Scientist: Our target is a deoxynucleoside kinase domain-containing protein from an unclassified Prymnesiovirus, and the binder is a nanobody. Each edit is tried on the running best, the design with the strongest predicted binding so far. Here are the two sequences.
Target: MTTDKQPIIISFEGNIGSGKSSIFKYVEHNCDTIFSNELKICFIPEPKNVILSIVDYYDLSYQMYAYITRIYALNDAIGKNYDIIFTERSMLSDKNVFGKMARKEFASYNIDENIYYKLYTKLYAKFEPYLDNIKFIYIRTTPDACLNRINKMYNKGDYYMLYNIQNYHHFYDVWLNTTDMIEKNAVIIINGNNETNKSLFVENNFYDILMNKIVKFVSK
Starting nanobody: DVQLVESGGGLVQAGGSLRVSCAASGRTFNILAMGWFRQAPGKEREFVAAIYVITNTKYYADSVKGRFTISRDSAKNTVYLQMNSLKPEDTAVYYCAAETIDEDDDDDDDDLEHYWGQGTQVTVSS
Where does the nanobody sit?

Colleague: It is modelled against two helical stretches of the target, around Thr33 and Ile34 and from Tyr207 to Lys216, and the loop between Asn197 and Asn205. The site is mostly greasy, with Phe201 prominent, but Asp208 adds a negative charge and Lys213 and Lys216 positive ones. On the binder, Ala33, Ala50, Ala97, Phe37 and Phe47 surround the target's Phe201, while Tyr52 and Tyr59 meet its Asp208. Everything said here about binding is a presumably reasonable guess from predicted structures; none of it is measured.

Scientist: Round one: aspartate 108 to glutamate, in CDR3. Could you give me your best estimate of whether it strengthens, weakens or preserves binding?

Colleague: Preserves it, by this estimate, so the running best stays as it is. Asp108 has no steady contact with the target. The longer glutamate forms a salt bridge with the target's Arg140, a sensible pairing of opposite charges, yet the contacts don't show why it brings no predicted gain.

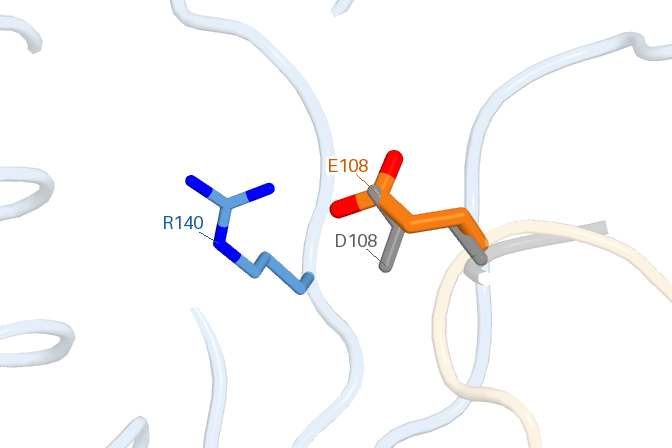
Aspartate 108 to glutamate, with the old side chain in gray, the new one in orange and the target's Arg140 in blue. In every panel, a dashed line is a polar contact in that particular model; only those that persist from model to model count as bonds in the text.

Scientist: Round two: phenylalanine 29 to serine, in CDR1. Is this variant predicted to bind more strongly?

Colleague: No, it appears comparable, and the running best is unchanged. Phe29 only grazes the target's Lys216, and so does the serine. With so little contact at stake, losing the aromatic ring probably costs little.

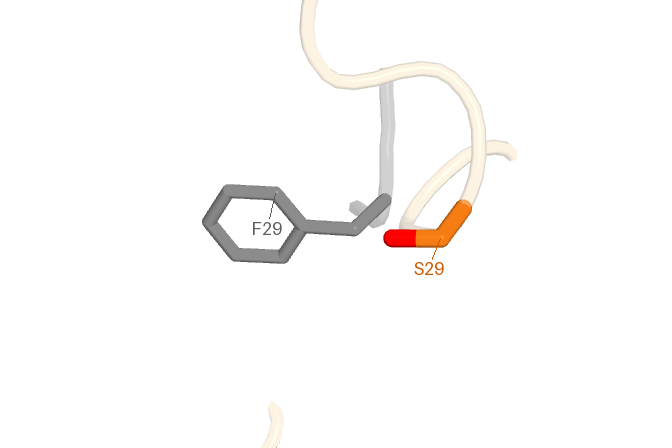
Phenylalanine 29 to serine, with no target residue close enough to be drawn.

Scientist: Round three pairs two CDR2 edits: tyrosine 52 to arginine and threonine 57 to valine. Is the variant worth synthesizing if my goal is tighter predicted binding?

Colleague: No, it is predicted to bind far worse, and the edits are dropped. Tyr52 rests against the target's Asp208, which Thr57 just reaches. In the variant, neither new side chain can be placed with confidence. Arginine's charge might seem to suit Asp208, but it gives up an aromatic ring, which may matter more here. The two edits can't be separated.

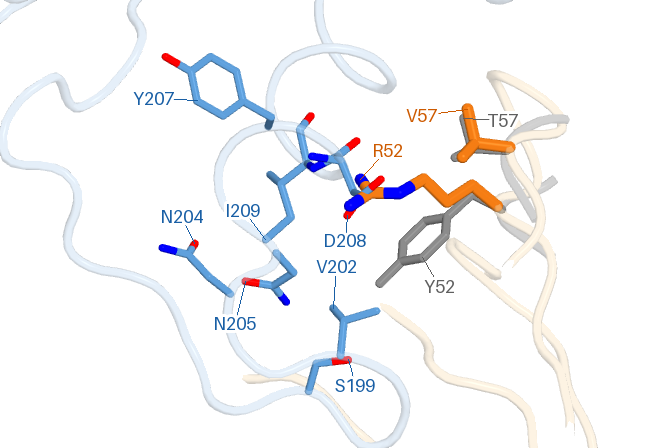
Tyrosine 52 to arginine and threonine 57 to valine, laid onto the earlier design's pose, near the target's Val202, Asn205 and Asp208.

Scientist: Round four: leucine 32 to valine in CDR1, with isoleucine 54 to valine in CDR2. Does the pair strengthen, weaken or preserve binding, by your best estimate?

Colleague: Strengthens, by this estimate, and both valines are carried forward. Leu32 lies on the target's Asn212; Val32 touches Ile209 as well. Ile54 meets Asn212 and Val215, and Val54 adds Ile34 and Met211. Smaller greasy side chains may simply fit this surface better. Tyr52 also gains a hydrogen bond to Asn205. Which valine matters more is unknown.

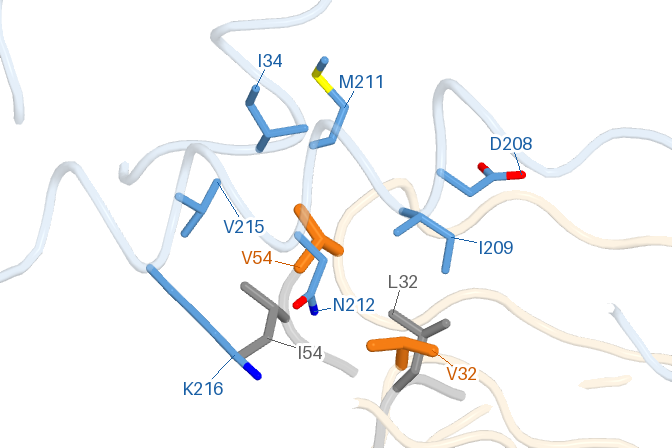
Leucine 32 to valine and isoleucine 54 to valine, beside the target's Ile34, Ile209, Met211, Asn212 and Val215.

Scientist: Round five: tyrosine 52 to glutamine, plus aspartate 108 to glutamate again. Is that predicted to bind more strongly?

Colleague: No, it appears to bind far more weakly in the predictions, so the running best keeps Tyr52 and Asp108. Tyr52 now hydrogen-bonds to the target's Ser199 and Asn205 and packs against Val202, Asn205 and Asp208. Glutamine is polar but not aromatic, and keeps only Asp208. Glu108 again pairs with Arg140. Since that edit alone looked neutral on the starting design, glutamine is the likelier culprit, though this round doesn't isolate it.

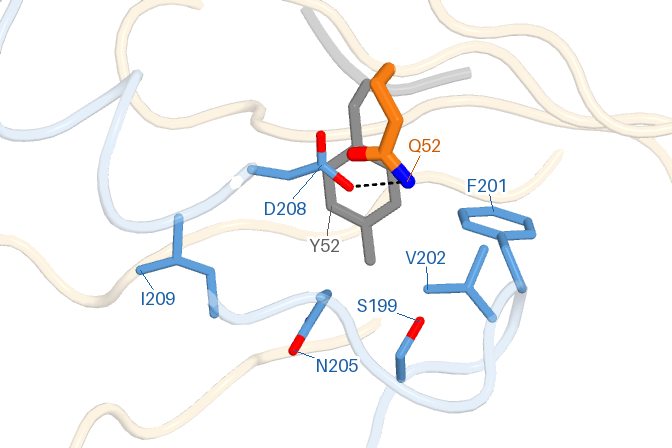
Tyrosine 52 to glutamine, near the target's Ser199, Val202, Asn205 and Asp208.

Scientist: Round six: phenylalanine 29 to asparagine and valine 32 to asparagine, both in CDR1. Is the pair worth synthesizing for tighter predicted binding?

Colleague: No, it is predicted to bind worse, and neither asparagine is kept. Val32 packs against the target's Ile209 and Asn212, where Asn32 makes only glancing contact. A polar side chain probably suits that partly greasy spot poorly. Position 29 also loses its backbone hydrogen bond to Lys216, so the blame may be shared.

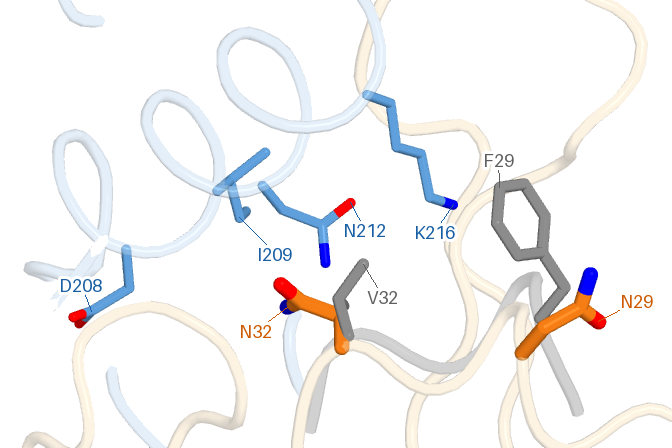
Phenylalanine 29 to asparagine and valine 32 to asparagine, near the target's Asp208, Ile209, Asn212 and Lys216.

Scientist: Round seven is a single edit: alanine 33 to isoleucine, in CDR1. Would you expect it to strengthen, weaken or preserve binding?

Colleague: Weakens, by this estimate, and by a large margin; Ala33 stays. Both side chains pack against the target's Phe201, so that contact doesn't explain the drop. Isoleucine is much bulkier, and may crowd a place that suits alanine. Tyr52 also loses its hydrogen bond to Ser199.

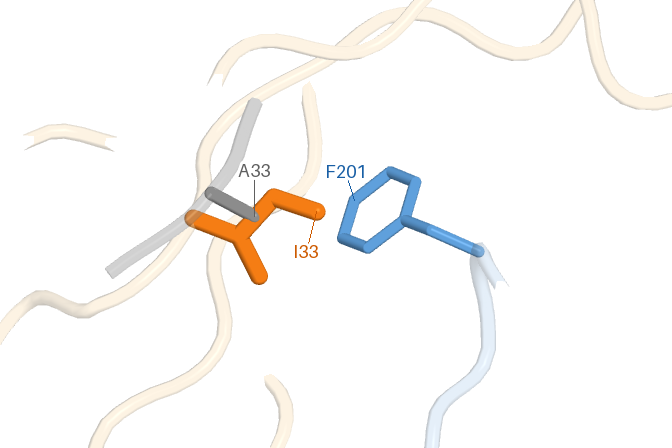
Alanine 33 to isoleucine, against the target's Phe201.

Scientist: Round eight: tyrosine 52 to phenylalanine and threonine 55 to tyrosine, both in CDR2. Is this predicted to bind more strongly?

Colleague: No, it is predicted to bind far more weakly, and the running best stands. Phe52 keeps the ring but lacks the hydroxyl, so it can't replace Tyr52's side-chain hydrogen bonds to the target's Ser199 and Asn205. Thr55 is a small residue that hydrogen-bonds to Asp208 and packs on Met211; tyrosine is far larger. Neither new side chain is placed reliably, and the round can't say which edit does the harm.

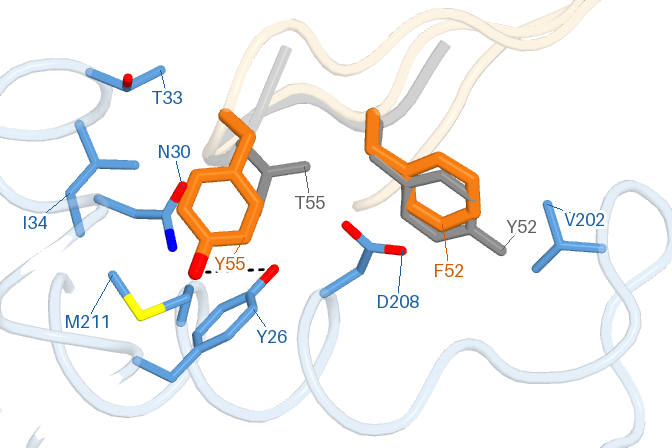
Tyrosine 52 to phenylalanine and threonine 55 to tyrosine, near the target's Ile34, Val202, Asp208 and Met211.

Scientist: Round nine: asparagine 56 to arginine, in CDR2. Is it worth synthesizing?

Colleague: Yes, likely worth it: it is predicted to bind better and becomes the running best. Asn56 has no steady partner, whereas Arg56 packs against the target's Thr33. Arginine's length probably lets it reach a surface that asparagine misses.

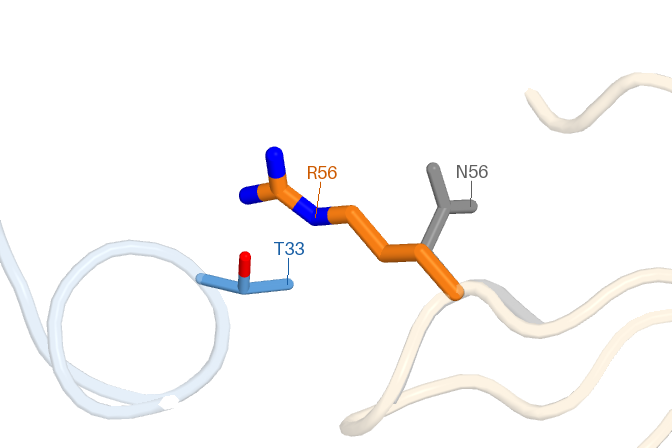
Asparagine 56 to arginine, beside the target's Thr33.

Scientist: Round ten has three edits: threonine 57 to asparagine in CDR2, and isoleucine 101 to methionine and histidine 114 to proline in CDR3. What is your best estimate: stronger, weaker or preserved?

Colleague: Stronger, by this estimate, and all three are carried forward. Thr57 hydrogen-bonds to the target's Asp208; Asn57 does so too and adds Tyr26. Ile101 only skims the surface, while Met101 packs on Asn212 and Lys213, perhaps because it is longer and more flexible. Pro114 loses a hydrogen bond to the backbone of Lys198 and most of the contact with Leu200, so its contacts suggest no benefit. The predicted gain belongs to the set.

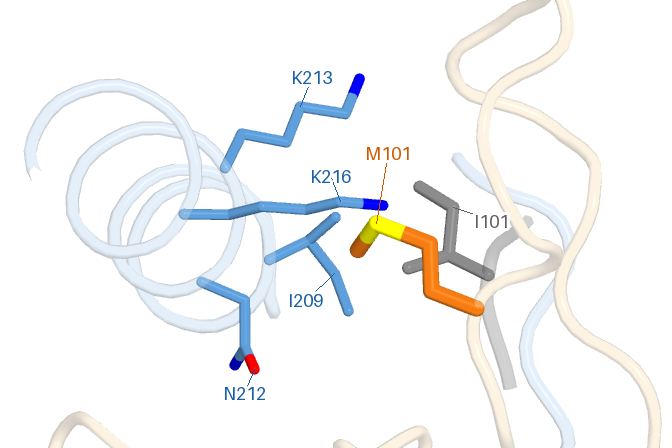
Isoleucine 101 to methionine, near the target's Ile209, Asn212, Lys213 and Lys216.

Scientist: Round eleven: tyrosine 59 to isoleucine in CDR2 and leucine 112 to glutamine in CDR3. Is this one predicted to bind more strongly?

Colleague: No, it is predicted to bind more weakly, and both edits are dropped. Tyr59 packs on the target's Val202 and Asp208 and hydrogen-bonds to Asp208. Isoleucine keeps Val202 but, having no polar group, can't make that bond. Gln112 gains a hydrogen bond to Asn205 but no longer packs on Ser199. The two effects can't be untangled.

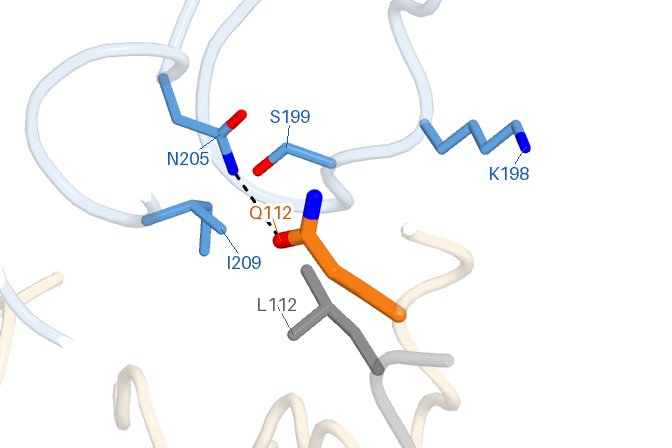
Leucine 112 to glutamine, near the target's Lys198, Ser199, Asn205 and Ile209.

Scientist: Round twelve: valine 32 to threonine, tyrosine 52 to leucine and leucine 112 to arginine. Is it worth making for tighter predicted binding?

Colleague: No, it is predicted to bind far worse, so the running best is untouched. Val32 packs on the target's Asn212, Tyr52 on Val202, Asn205 and Asp208, and Leu112 on Ser199 and Ile209. None of the replacements settles into a trustworthy position. Leu52 is greasy but has neither ring nor hydroxyl, and Arg112 puts a charge where a greasy side chain sat. Any of the three could be responsible.

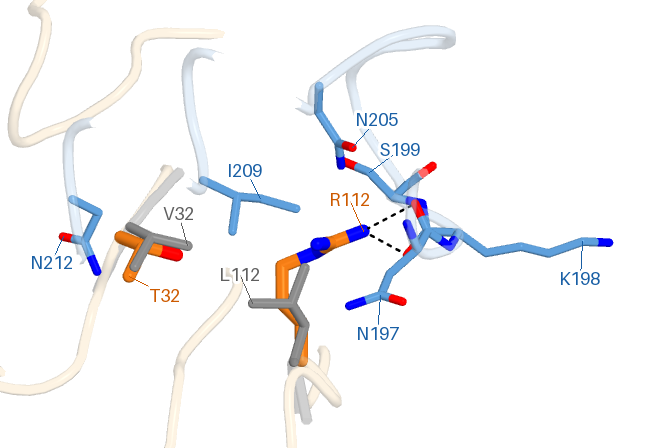
Valine 32 to threonine and leucine 112 to arginine, near the target's Ser199, Asn205, Ile209 and Asn212.

Scientist: Round thirteen: isoleucine 31 to tyrosine and glycine 35 to serine, both in CDR1, with leucine 112 to serine in CDR3. Stronger, weaker or preserved, by your best estimate?

Colleague: Weaker, by this estimate, and by a wide margin; none is kept. Tyr31 gains a backbone hydrogen bond to the target's Asn212, but Ser112, small and polar, loses Leu112's packing on Ser199 and Ile209. Ala33, Ala50 and Ala97 also come away from Phe201. That broad loss fits the poor prediction, but no single edit can be blamed.

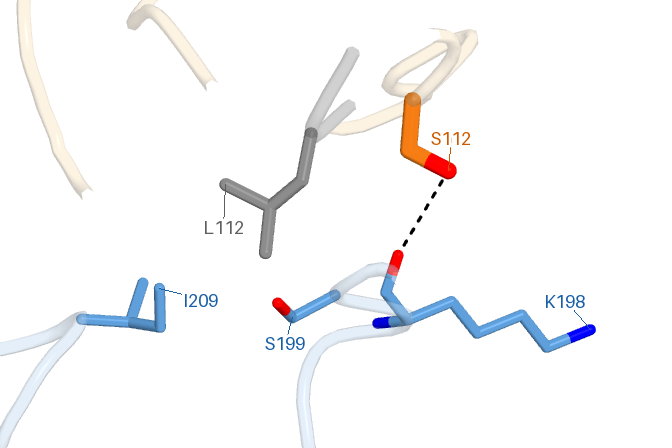
Leucine 112 to serine, near the target's Lys198, Ser199 and Ile209.

Scientist: Round fourteen: tyrosine 52 to arginine, aspartate 104 to proline and aspartate 108 to glutamate. Is it predicted to bind more strongly?

Colleague: No, it is predicted to bind far more weakly, and the running best holds. Asp104 and Asp108 have no steady target contact to lose, whereas Tyr52 packs on the target's Val202, Asn205 and Asp208. Losing that aromatic contact is a plausible cause, but none of the new side chains is confidently placed, and proline could also disturb the loop.

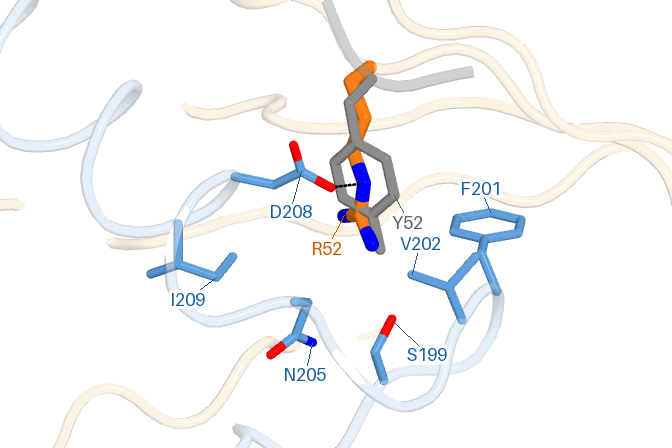
Tyrosine 52 to arginine, near the target's Ser199, Phe201, Val202, Asn205 and Asp208.

Scientist: So which design is the overall best?

Colleague: The one from round ten, predicted to bind far better than the start. It carries Val32, Val54, Arg56, Asn57, Met101 and Pro114.
Final nanobody: DVQLVESGGGLVQAGGSLRVSCAASGRTFNIVAMGWFRQAPGKEREFVAAIYVVTRNKYYADSVKGRFTISRDSAKNTVYLQMNSLKPEDTAVYYCAAETMDEDDDDDDDDLEPYWGQGTQVTVSS

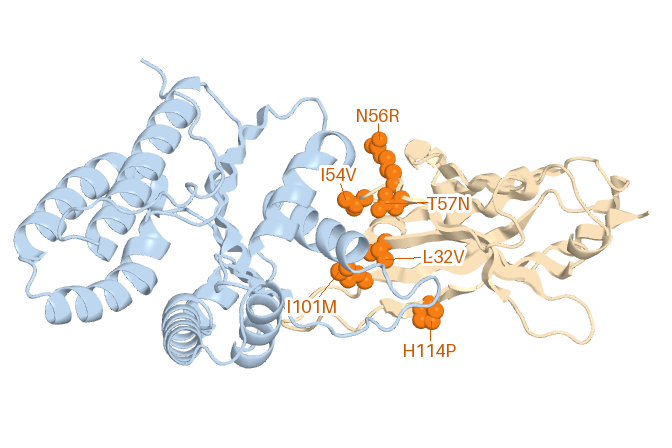
The whole final complex, with the target in pale blue, the binder in pale orange and the side chains that differ from the start as orange spheres.

Scientist: What does this target want from a binder, then?

Colleague: The predictions favor these choices on the nanobody.

First, keep the surroundings of the target's Phe201 greasy and compact. Ala33, Ala50, Ala97, Phe37 and Phe47 gather there, and enlarging Ala33 is predicted to be costly.

Second, keep tyrosine at 52. Arginine, glutamine, phenylalanine and leucine all come out far worse in the predictions, always alongside other edits, so the case is strong but not isolated. Tyr59, which also meets Asp208, looks worth keeping on thinner evidence.

Third, use small greasy side chains at 32 and 54; valine at both is the favored pair. Asparagine or threonine at 32 appears only in variants predicted to be weaker, again with other edits.

Fourth, reach outward from CDR2: arginine at 56 is the clearest single predicted gain, and asparagine at 57 adds a polar contact. A small threonine at 55 looks safer than a bulky tyrosine, though that swap was never tried alone.

Fifth, in CDR3, keep leucine at 112, since glutamine, arginine and serine all sit in variants predicted to be weaker. Methionine at 101 belongs to a favored set, though its own share is unknown. Glu99, never varied, holds Ser199 and the backbone of Leu200 in the final model, so it seems sensible to leave alone.

Finally, a new contact isn't automatically a gain: Glu108 finds Arg140, yet predicted binding doesn't improve.